Fitting a minibinder to a Bacteroidales sigma-70 factor

How do you cover a protein surface that mixes oily side chains with polar and charged ones? Burying the former releases water favorably, while burying the latter costs energy unless they find new partners. This helical site on RNA polymerase sigma-70 factor from Bacteroidales poses that problem for a 92-residue minibinder.

Target sequence: MKEKHVIDDFELVNRMRKNDQHAFSTLFIKYHSDLLLYCGTFIADRNECEDIIQSIFLELWEKRTELSIDTSLRSFLLRAVRHDCYDAIKHRRIVESHIAYVLECSTATNWDVDHYVSYSELETQINTLLEQFDKKSVDVFRMSRFQSIKYDDIAREMNVSRRTVEVRVGNVLKYLRDNLKDLWPL

Starting binder: SEIEEIERLQKEAERLYDQLEEAIPALKEKDEVAKKKLEMFGMALNYIKMLFRENRDNAEMRKAIKEYFKLLISAIEILLEKMRAIVAAQAQ

The predicted pose of the binder on its target:
């Protein structure tokens, strides 16, 4: 029965491509709540999350005959949500380059943070990539990014120059940037 | 009763759908996206109504259908709120 959901999704997508409104409505109802919850792990404003979810389903319906879904529909939808959430965050930060502090404070009164299951697919992907990179550079990066240890203290502990710490962190960031771009949905 | 509750939710969803349709002309440049969302919500509304009609005697389906109507009501209310804000901004 559990695997029937995957098969049912494939059939629903095929029916949707043939303009079957019931198939589309089934998919909308089936995934809406889960996607809204997932969206909430990125964006605190529930109205903004709902707008994102509505736009994703609208695009799914509008482009139903053109869509090529080569993974599960669930994975496709989750990637679409993540992509649109990241675009919204980037747009907000670009627009907020002059007022970012004020807007950050107004969204920080987010009572929903404690009610959302933290989803860290990106964090998992980062950790997987970091396991494949130079251990000494990764150690320095983890001390700085995850443990909030200042570069001077890292340099002292690792018995290297502050410059070496800076170079190692920069190399990890470049590696992550170059390897994470292939994980952007849509 | 649960059937009476679902009937109230259906009427509320229908009322909100009609309000959404009536509000679209005031949007001017942004009415195309709203019209498409109206069509999307109409499809969902018709589907949930069909599920209710065909499954009135099924307790598990009644529970699910109640939640489906609540989901649709909430989604439409959020779009209406956004549309009202856009119209208010246009009046300034």
């Amino acid at each position: 029965m559990k695997e029937k959901h995957v098969i049912d999704d494939f059939e629903l997508v095929n029916r949707m491509r043939k303009n079957d409104q019931h198939a589309f409505s089934t998919l909308f109802i089936k995934y809406h709540s889960d996607l809204l919850l997932y969206c909430g792990t990125f964006i605190a404003d529930r109205n903004e999350c709902e707008d994102i979810i509505q736009s994703i389903f609208l695009e799914l319906w509008e482009k139903r005959t053109e869509l090529s879904i080569d993974t599960s529909l669930r994975s496709f939808l989750l990637r679409a949500v993540r992509h649109d959430c990241y675009d919204a965050i980037k747009h907000r930060r670009i627009v907020e380059s002059h007022i970012a502090y004020v807007l950050e404070c107004s969204t920080a009164t987010n009572w929903d943070v404690d009610h959302y299951v933290s989803y860290s697919e990106l964090e998992t992907q980062i950790n997987t990539l970091l396991e494949q990179f130079d251990k000494k550079s990764v150690d320095v990066f983890r001390m700085s990014r995850f443990q909030s240890i200042k570069y001077d203290d890292i340099a002292r502990e690792m018995n290297v120059s502050r410059r070496t710490v800076e170079v190692r962190v920069g190399n990890v960031l470049k590696y992550l940037r170059d390897n994470l771009k292939d994980l952007w949905p849509l | 009763s649960e059937i009476e509750e679902i009937e109230r939710l259906q009427k509320e969803a229908e009322r909100l759908y009609d309000q959404l349709e009536e509000a679209i002309p005031a949007l001017k440049e942004k009415d195309e996206v709203a019209k498409k969302k109206l069509e999307m919500f109409g499809m969902a509304l018709n589907y949930i109504k069909m599920l209710f009609r065909e499954n009135r005697d099924n307790a598990e389906m009644r529970k699910a259908i109640k939640e489906y109507f609540k989901l649709l009501i909430s989604a439409i209310e959020i779009l209406l709120e956004k549309m009202r804000a856009i119209v208010a901004a246009q009046a300034q």

All structures and outcomes here are computed predictions, not laboratory measurements. Each variant is built from the current lead, meaning the best design so far, and compared with it.

Problem: Binder Pro25, in helix 1, has no stable contact with the target. What does Pro25Lys do?

Solution: The variant ranks higher and becomes the current lead. Lys25 makes no lasting contact either, while binder Lys37 loses its hydrogen bond to target Gln54 and binder Ala44 eases away from target Phe28. The contacts do not explain the gain. Proline disrupts backbone hydrogen bonding, so replacing it may steady the helix.

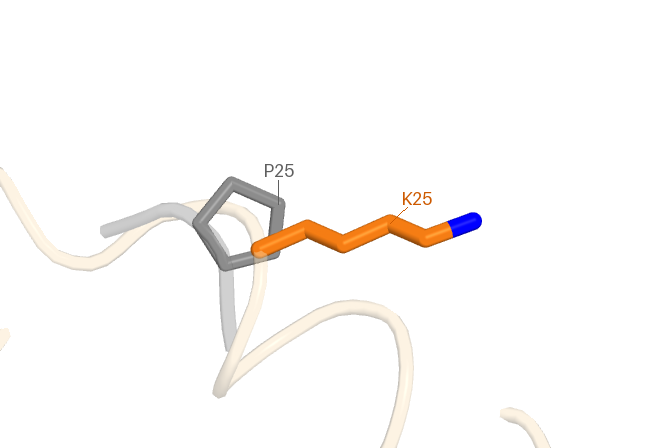
Pro25Lys, with the old side chain gray and the new one orange; target residues, blue in these close-ups, are too distant to appear. Throughout, dashed lines are the polar contacts of just the one model drawn; the text goes by what most predictions agree on, which may be fewer bonds.

Problem: In helix 2, binder Phe41 rests against target Gln54. Binder Met43 contacts target Gln21, Phe24 and Trp61 and makes a backbone hydrogen bond to Ser25. How does Phe41Val+Met43Leu fare?

Solution: It ranks far lower and is dropped. No reliable bound arrangement emerges, so there are no new contacts to read. The shorter, branched side chains may fit poorly despite being hydrophobic, but either change could be responsible.

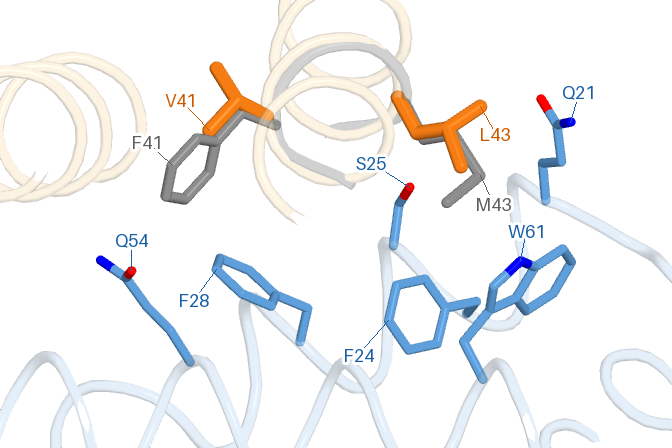
Phe41Val+Met43Leu overlaid on the earlier pose, with target Gln21, Phe24, Ser25, Phe28, Gln54 and Trp61.

Problem: Binder Ala44, in helix 2, only grazes target Ser25 and Phe28. Binder Lys82, in helix 3, forms a salt bridge with target Asp51. What follows from Ala44Ile+Lys82Arg?

Solution: The modelled interaction gets much stronger, and both changes join the current lead. Ile44 sits against target Ser25 and Phe28, and Arg82 keeps the salt bridge. Target Phe28 also gains contact with binder Leu71 and loses it with binder Met40. Isoleucine plausibly fills space that alanine leaves empty, though its contribution cannot be separated from arginine's.

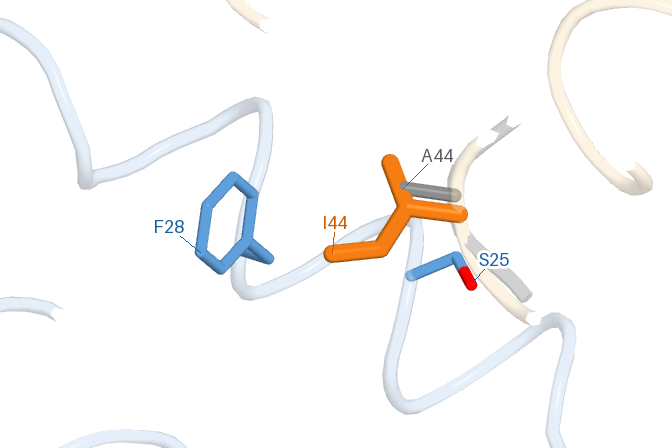
Ala44Ile beside target Ser25 and Phe28.

Problem: Binder Met40, in helix 2, lies among target Phe24, Gln54, Phe57 and Leu58. What happens with Met40Leu?

Solution: This variant ranks lower, so methionine stays. Leu40 retains target Phe24, Phe57 and Leu58 but trades Gln54 for Phe28. Methionine's flexible, unbranched chain may follow this largely nonpolar surface more closely.

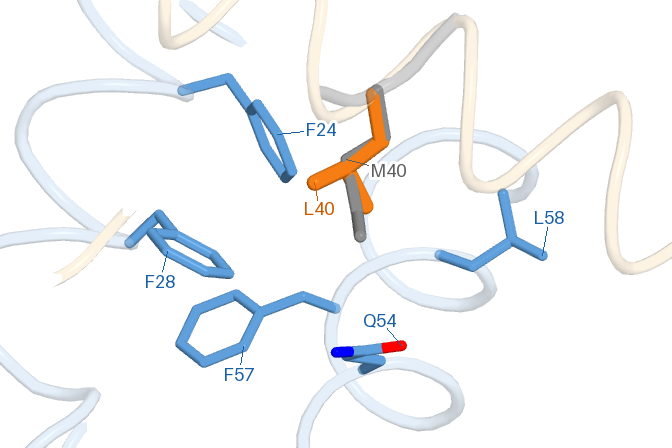
Met40Leu among target Phe24, Phe28, Gln54, Phe57 and Leu58.

Problem: With binder Met40 in that same cluster and binder Arg82 paired with target Asp51, where does Met40Asn+Arg82Asn rank?

Solution: Far lower, leaving the current lead in place. The binder adopts a different pose, with Asn40 touching and hydrogen bonding to target Glu123 and Asn82 just brushing target Thr41. Removing a hydrophobic side chain and a charge pair together probably undermines the original pose, though the share of each is unknown.

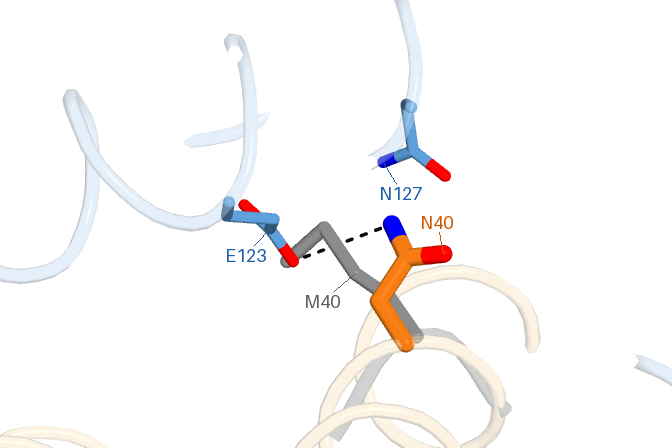
Met40Asn in the variant's pose, with target Glu123 and Asn127.

Problem: Binder Val33, in helix 2, makes only glancing contact with target Leu58. Does Val33Thr matter?

Solution: The ranking is essentially unchanged, and valine stays. Thr33 meets Leu58 just as lightly, suggesting that this fringe position tolerates a polar side chain of similar shape. Binder Met50 gains contact with target His22, without evident benefit.

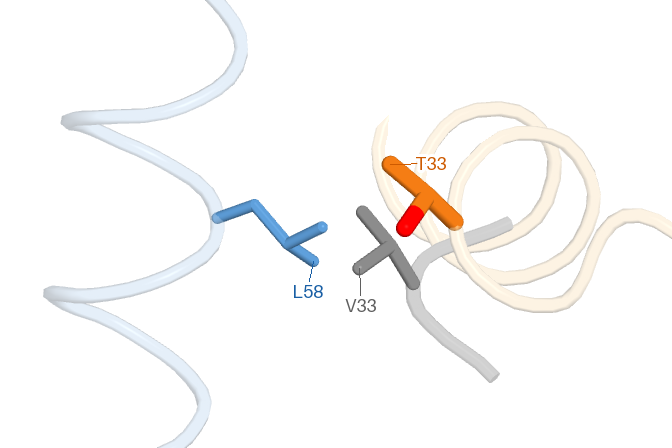
Val33Thr near target Leu58.

Problem: Binder Lys35, also in helix 2, has no consistent partner on the target. What does the charge reversal Lys35Glu bring?

Solution: The modelled interaction stays about the same, and the change is not kept. Glu35 finds no partner either, which probably explains why its charge matters little.

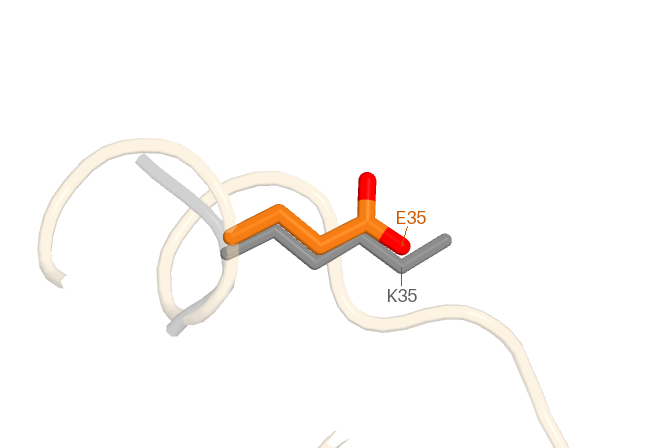
Lys35Glu, with no target residue near enough to draw.

Problem: Back in helix 1, binder Tyr17 makes no persistent target contact. How does Tyr17His compare?

Solution: It ranks about level and is set aside. His17 likewise stays off the target. Elsewhere, binder Ile44 picks up target Phe24 and binder Glu81 forms a salt bridge with target Lys150, so extra contacts in a model need not raise its rank.

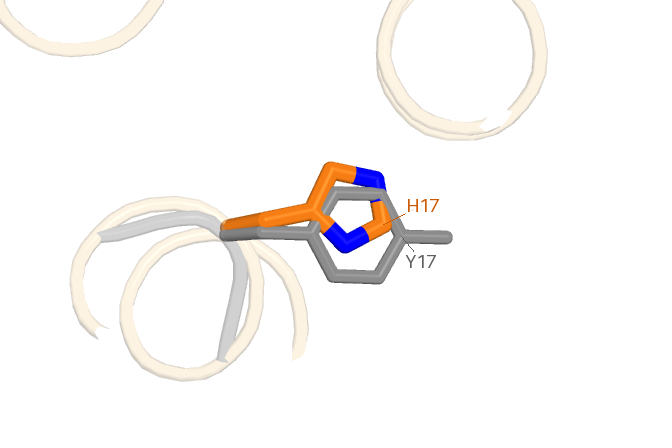
Tyr17His, with no target residue in drawing range.

Problem: Binder Leu79, in helix 3, lightly brushes target Gln54. What is the effect of Leu79Asn?

Solution: The ranking hardly moves, and leucine remains. Binder Asn79 and Lys37 both hydrogen bond to target Gln54, and binder Met50 meets target His22. The new hydrogen bonds may simply replace bonds to water, for little net gain.

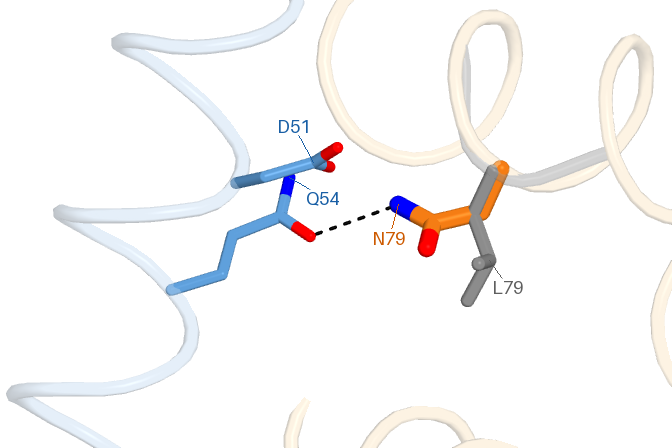
Leu79Asn with target Asp51 and Gln54.

Problem: Binder Lys36, in helix 2, lies against target Leu58 and Glu62 and forms a salt bridge with the latter. Binder Arg82 pairs with target Asp51. What comes of Lys36Glu+Arg82Ala?

Solution: The variant ranks far lower and is discarded. The binder can no longer be placed with confidence. Glu36 would presumably repel target Glu62, and Ala82 cannot form a salt bridge, but this variant cannot tell the two effects apart.

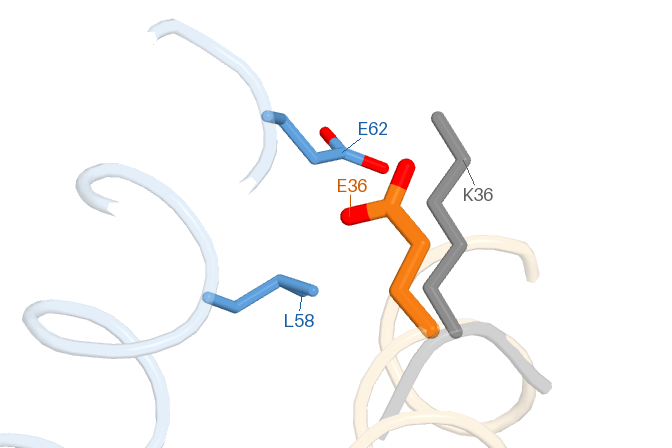
Lys36Glu overlaid on the earlier pose, with target Leu58 and Glu62.

Problem: Binder Ser74, in helix 3, hydrogen bonds to target Arg46. What would you expect from Ser74Glu?

Solution: The modelled interaction holds roughly steady, so serine stays. Glu74 forms a salt bridge with Arg46, but the cost of drawing a charged group out of water may offset the attraction.

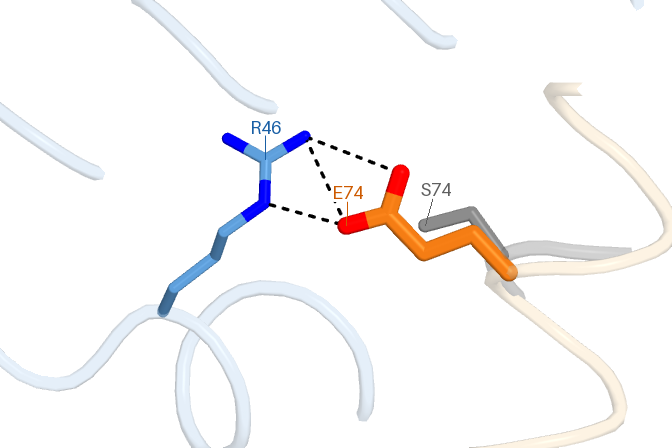
Ser74Glu beside target Arg46.

Problem: In helix 3, binder Ile78 leans on target Asn47 and Glu50, while binder Ala91 has no regular target contact. How does Ile78Met+Ala91Asn rank?

Solution: About even with the current lead, and neither change is adopted. Met78 keeps those contacts and also reaches target Arg46, Asn91 remains unengaged, and binder Glu81 pairs with target Lys150. This polar patch may offer little reward for further nonpolar contact.

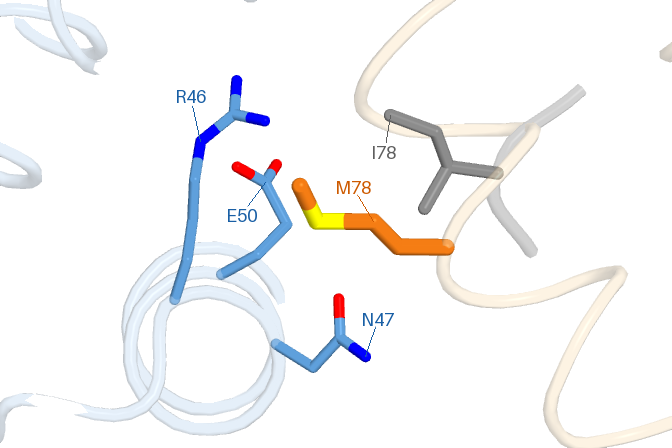
Ile78Met with target Arg46, Asn47 and Glu50.

Problem: Binder Lys36 touches target Leu58 and pairs with target Glu62. What happens with the aromatic replacement Lys36Phe?

Solution: The modelled interaction gets much weaker, and lysine is retained. Phe36 still lies against both target residues, and binder Met50 gains target His22, but the salt bridge is gone. Packing apparently cannot replace a positive charge beside this glutamate.

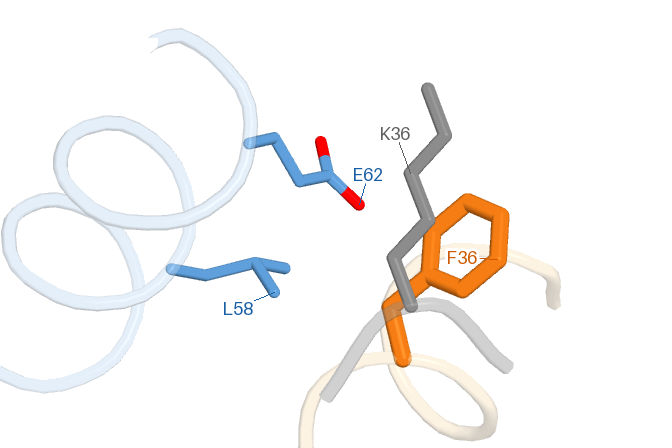
Lys36Phe with target Leu58 and Glu62.

Problem: Binder Leu71, in helix 3, nestles against target Phe28 and His32. Where does Leu71Phe land?

Solution: It ranks lower and is not carried forward. Phe71 keeps both partners, and binder Tyr47 adds packing against target Thr26, so the contacts do not account for the decline. The larger, rigid ring may fit the space less comfortably.

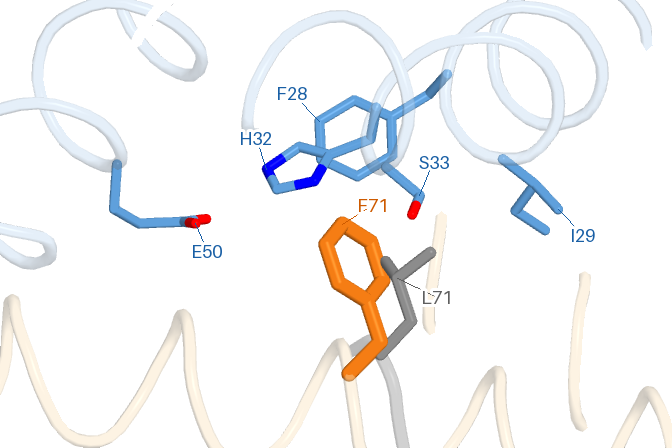
Leu71Phe among target Phe28, Ile29, His32, Ser33 and Glu50.

Problem: Consider binder Lys36 again, resting on target Leu58 and bridging to target Glu62. What does Lys36Arg do?

Solution: The two designs rank about equally, and the current lead stands. Arg36 preserves both the packing and the salt bridge, while binder Met50 contacts target His22. Set beside the phenylalanine and glutamate variants, this suggests that positive charge matters more here than exact shape.

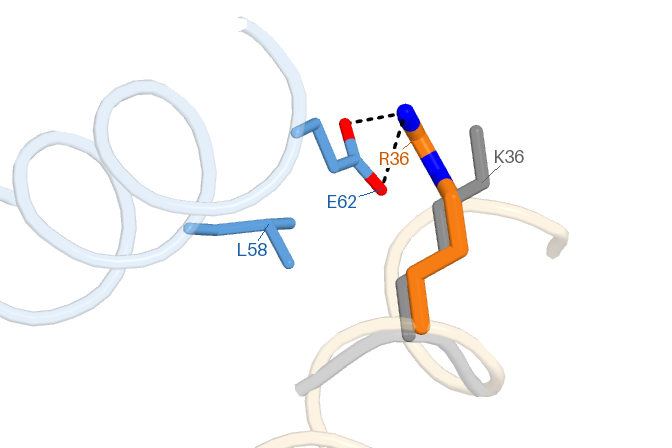
Lys36Arg with target Leu58 and Glu62.

The best design overall is Pro25Lys+Ala44Ile+Lys82Arg. It ranks far higher than the start, and its interface is predicted with confidence.

Final binder: SEIEEIERLQKEAERLYDQLEEAIKALKEKDEVAKKKLEMFGMILNYIKMLFRENRDNAEMRKAIKEYFKLLISAIEILLERMRAIVAAQAQ

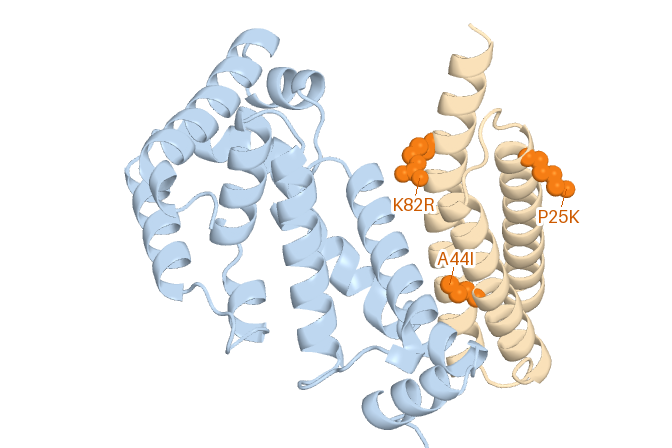
The whole final complex, with the target pale blue, the binder pale orange and the side chains of Pro25Lys+Ala44Ile+Lys82Arg as orange spheres.

The predictions favor a closely fitted hydrophobic center built from binder helices 2 and 3. Flexible Met40 covers target Phe24, Phe57 and Leu58, Met43 reaches target Trp61, and Phe41 rests on target Gln54. Aliphatic Ile44 and Leu71 meet target Phe28. Binder Tyr47, Ile48 and Tyr68 gather around target Ile29, although no variant tests them.

Around that center, the predictions favor positive side chains facing the target's acids: lysine or arginine at binder position 36 for Glu62 and, less certainly because it never changes alone, at 82 for Asp51. Away from the interface, they prefer lysine to proline at binder position 25.

They disfavor losing the charge at binder position 36, leucine at 40 and phenylalanine at 71, as well as shortening 41 and 43 together or placing asparagine at both 40 and 82. New polar partnerships at binder positions 74 and 79 bring no clear predicted gain.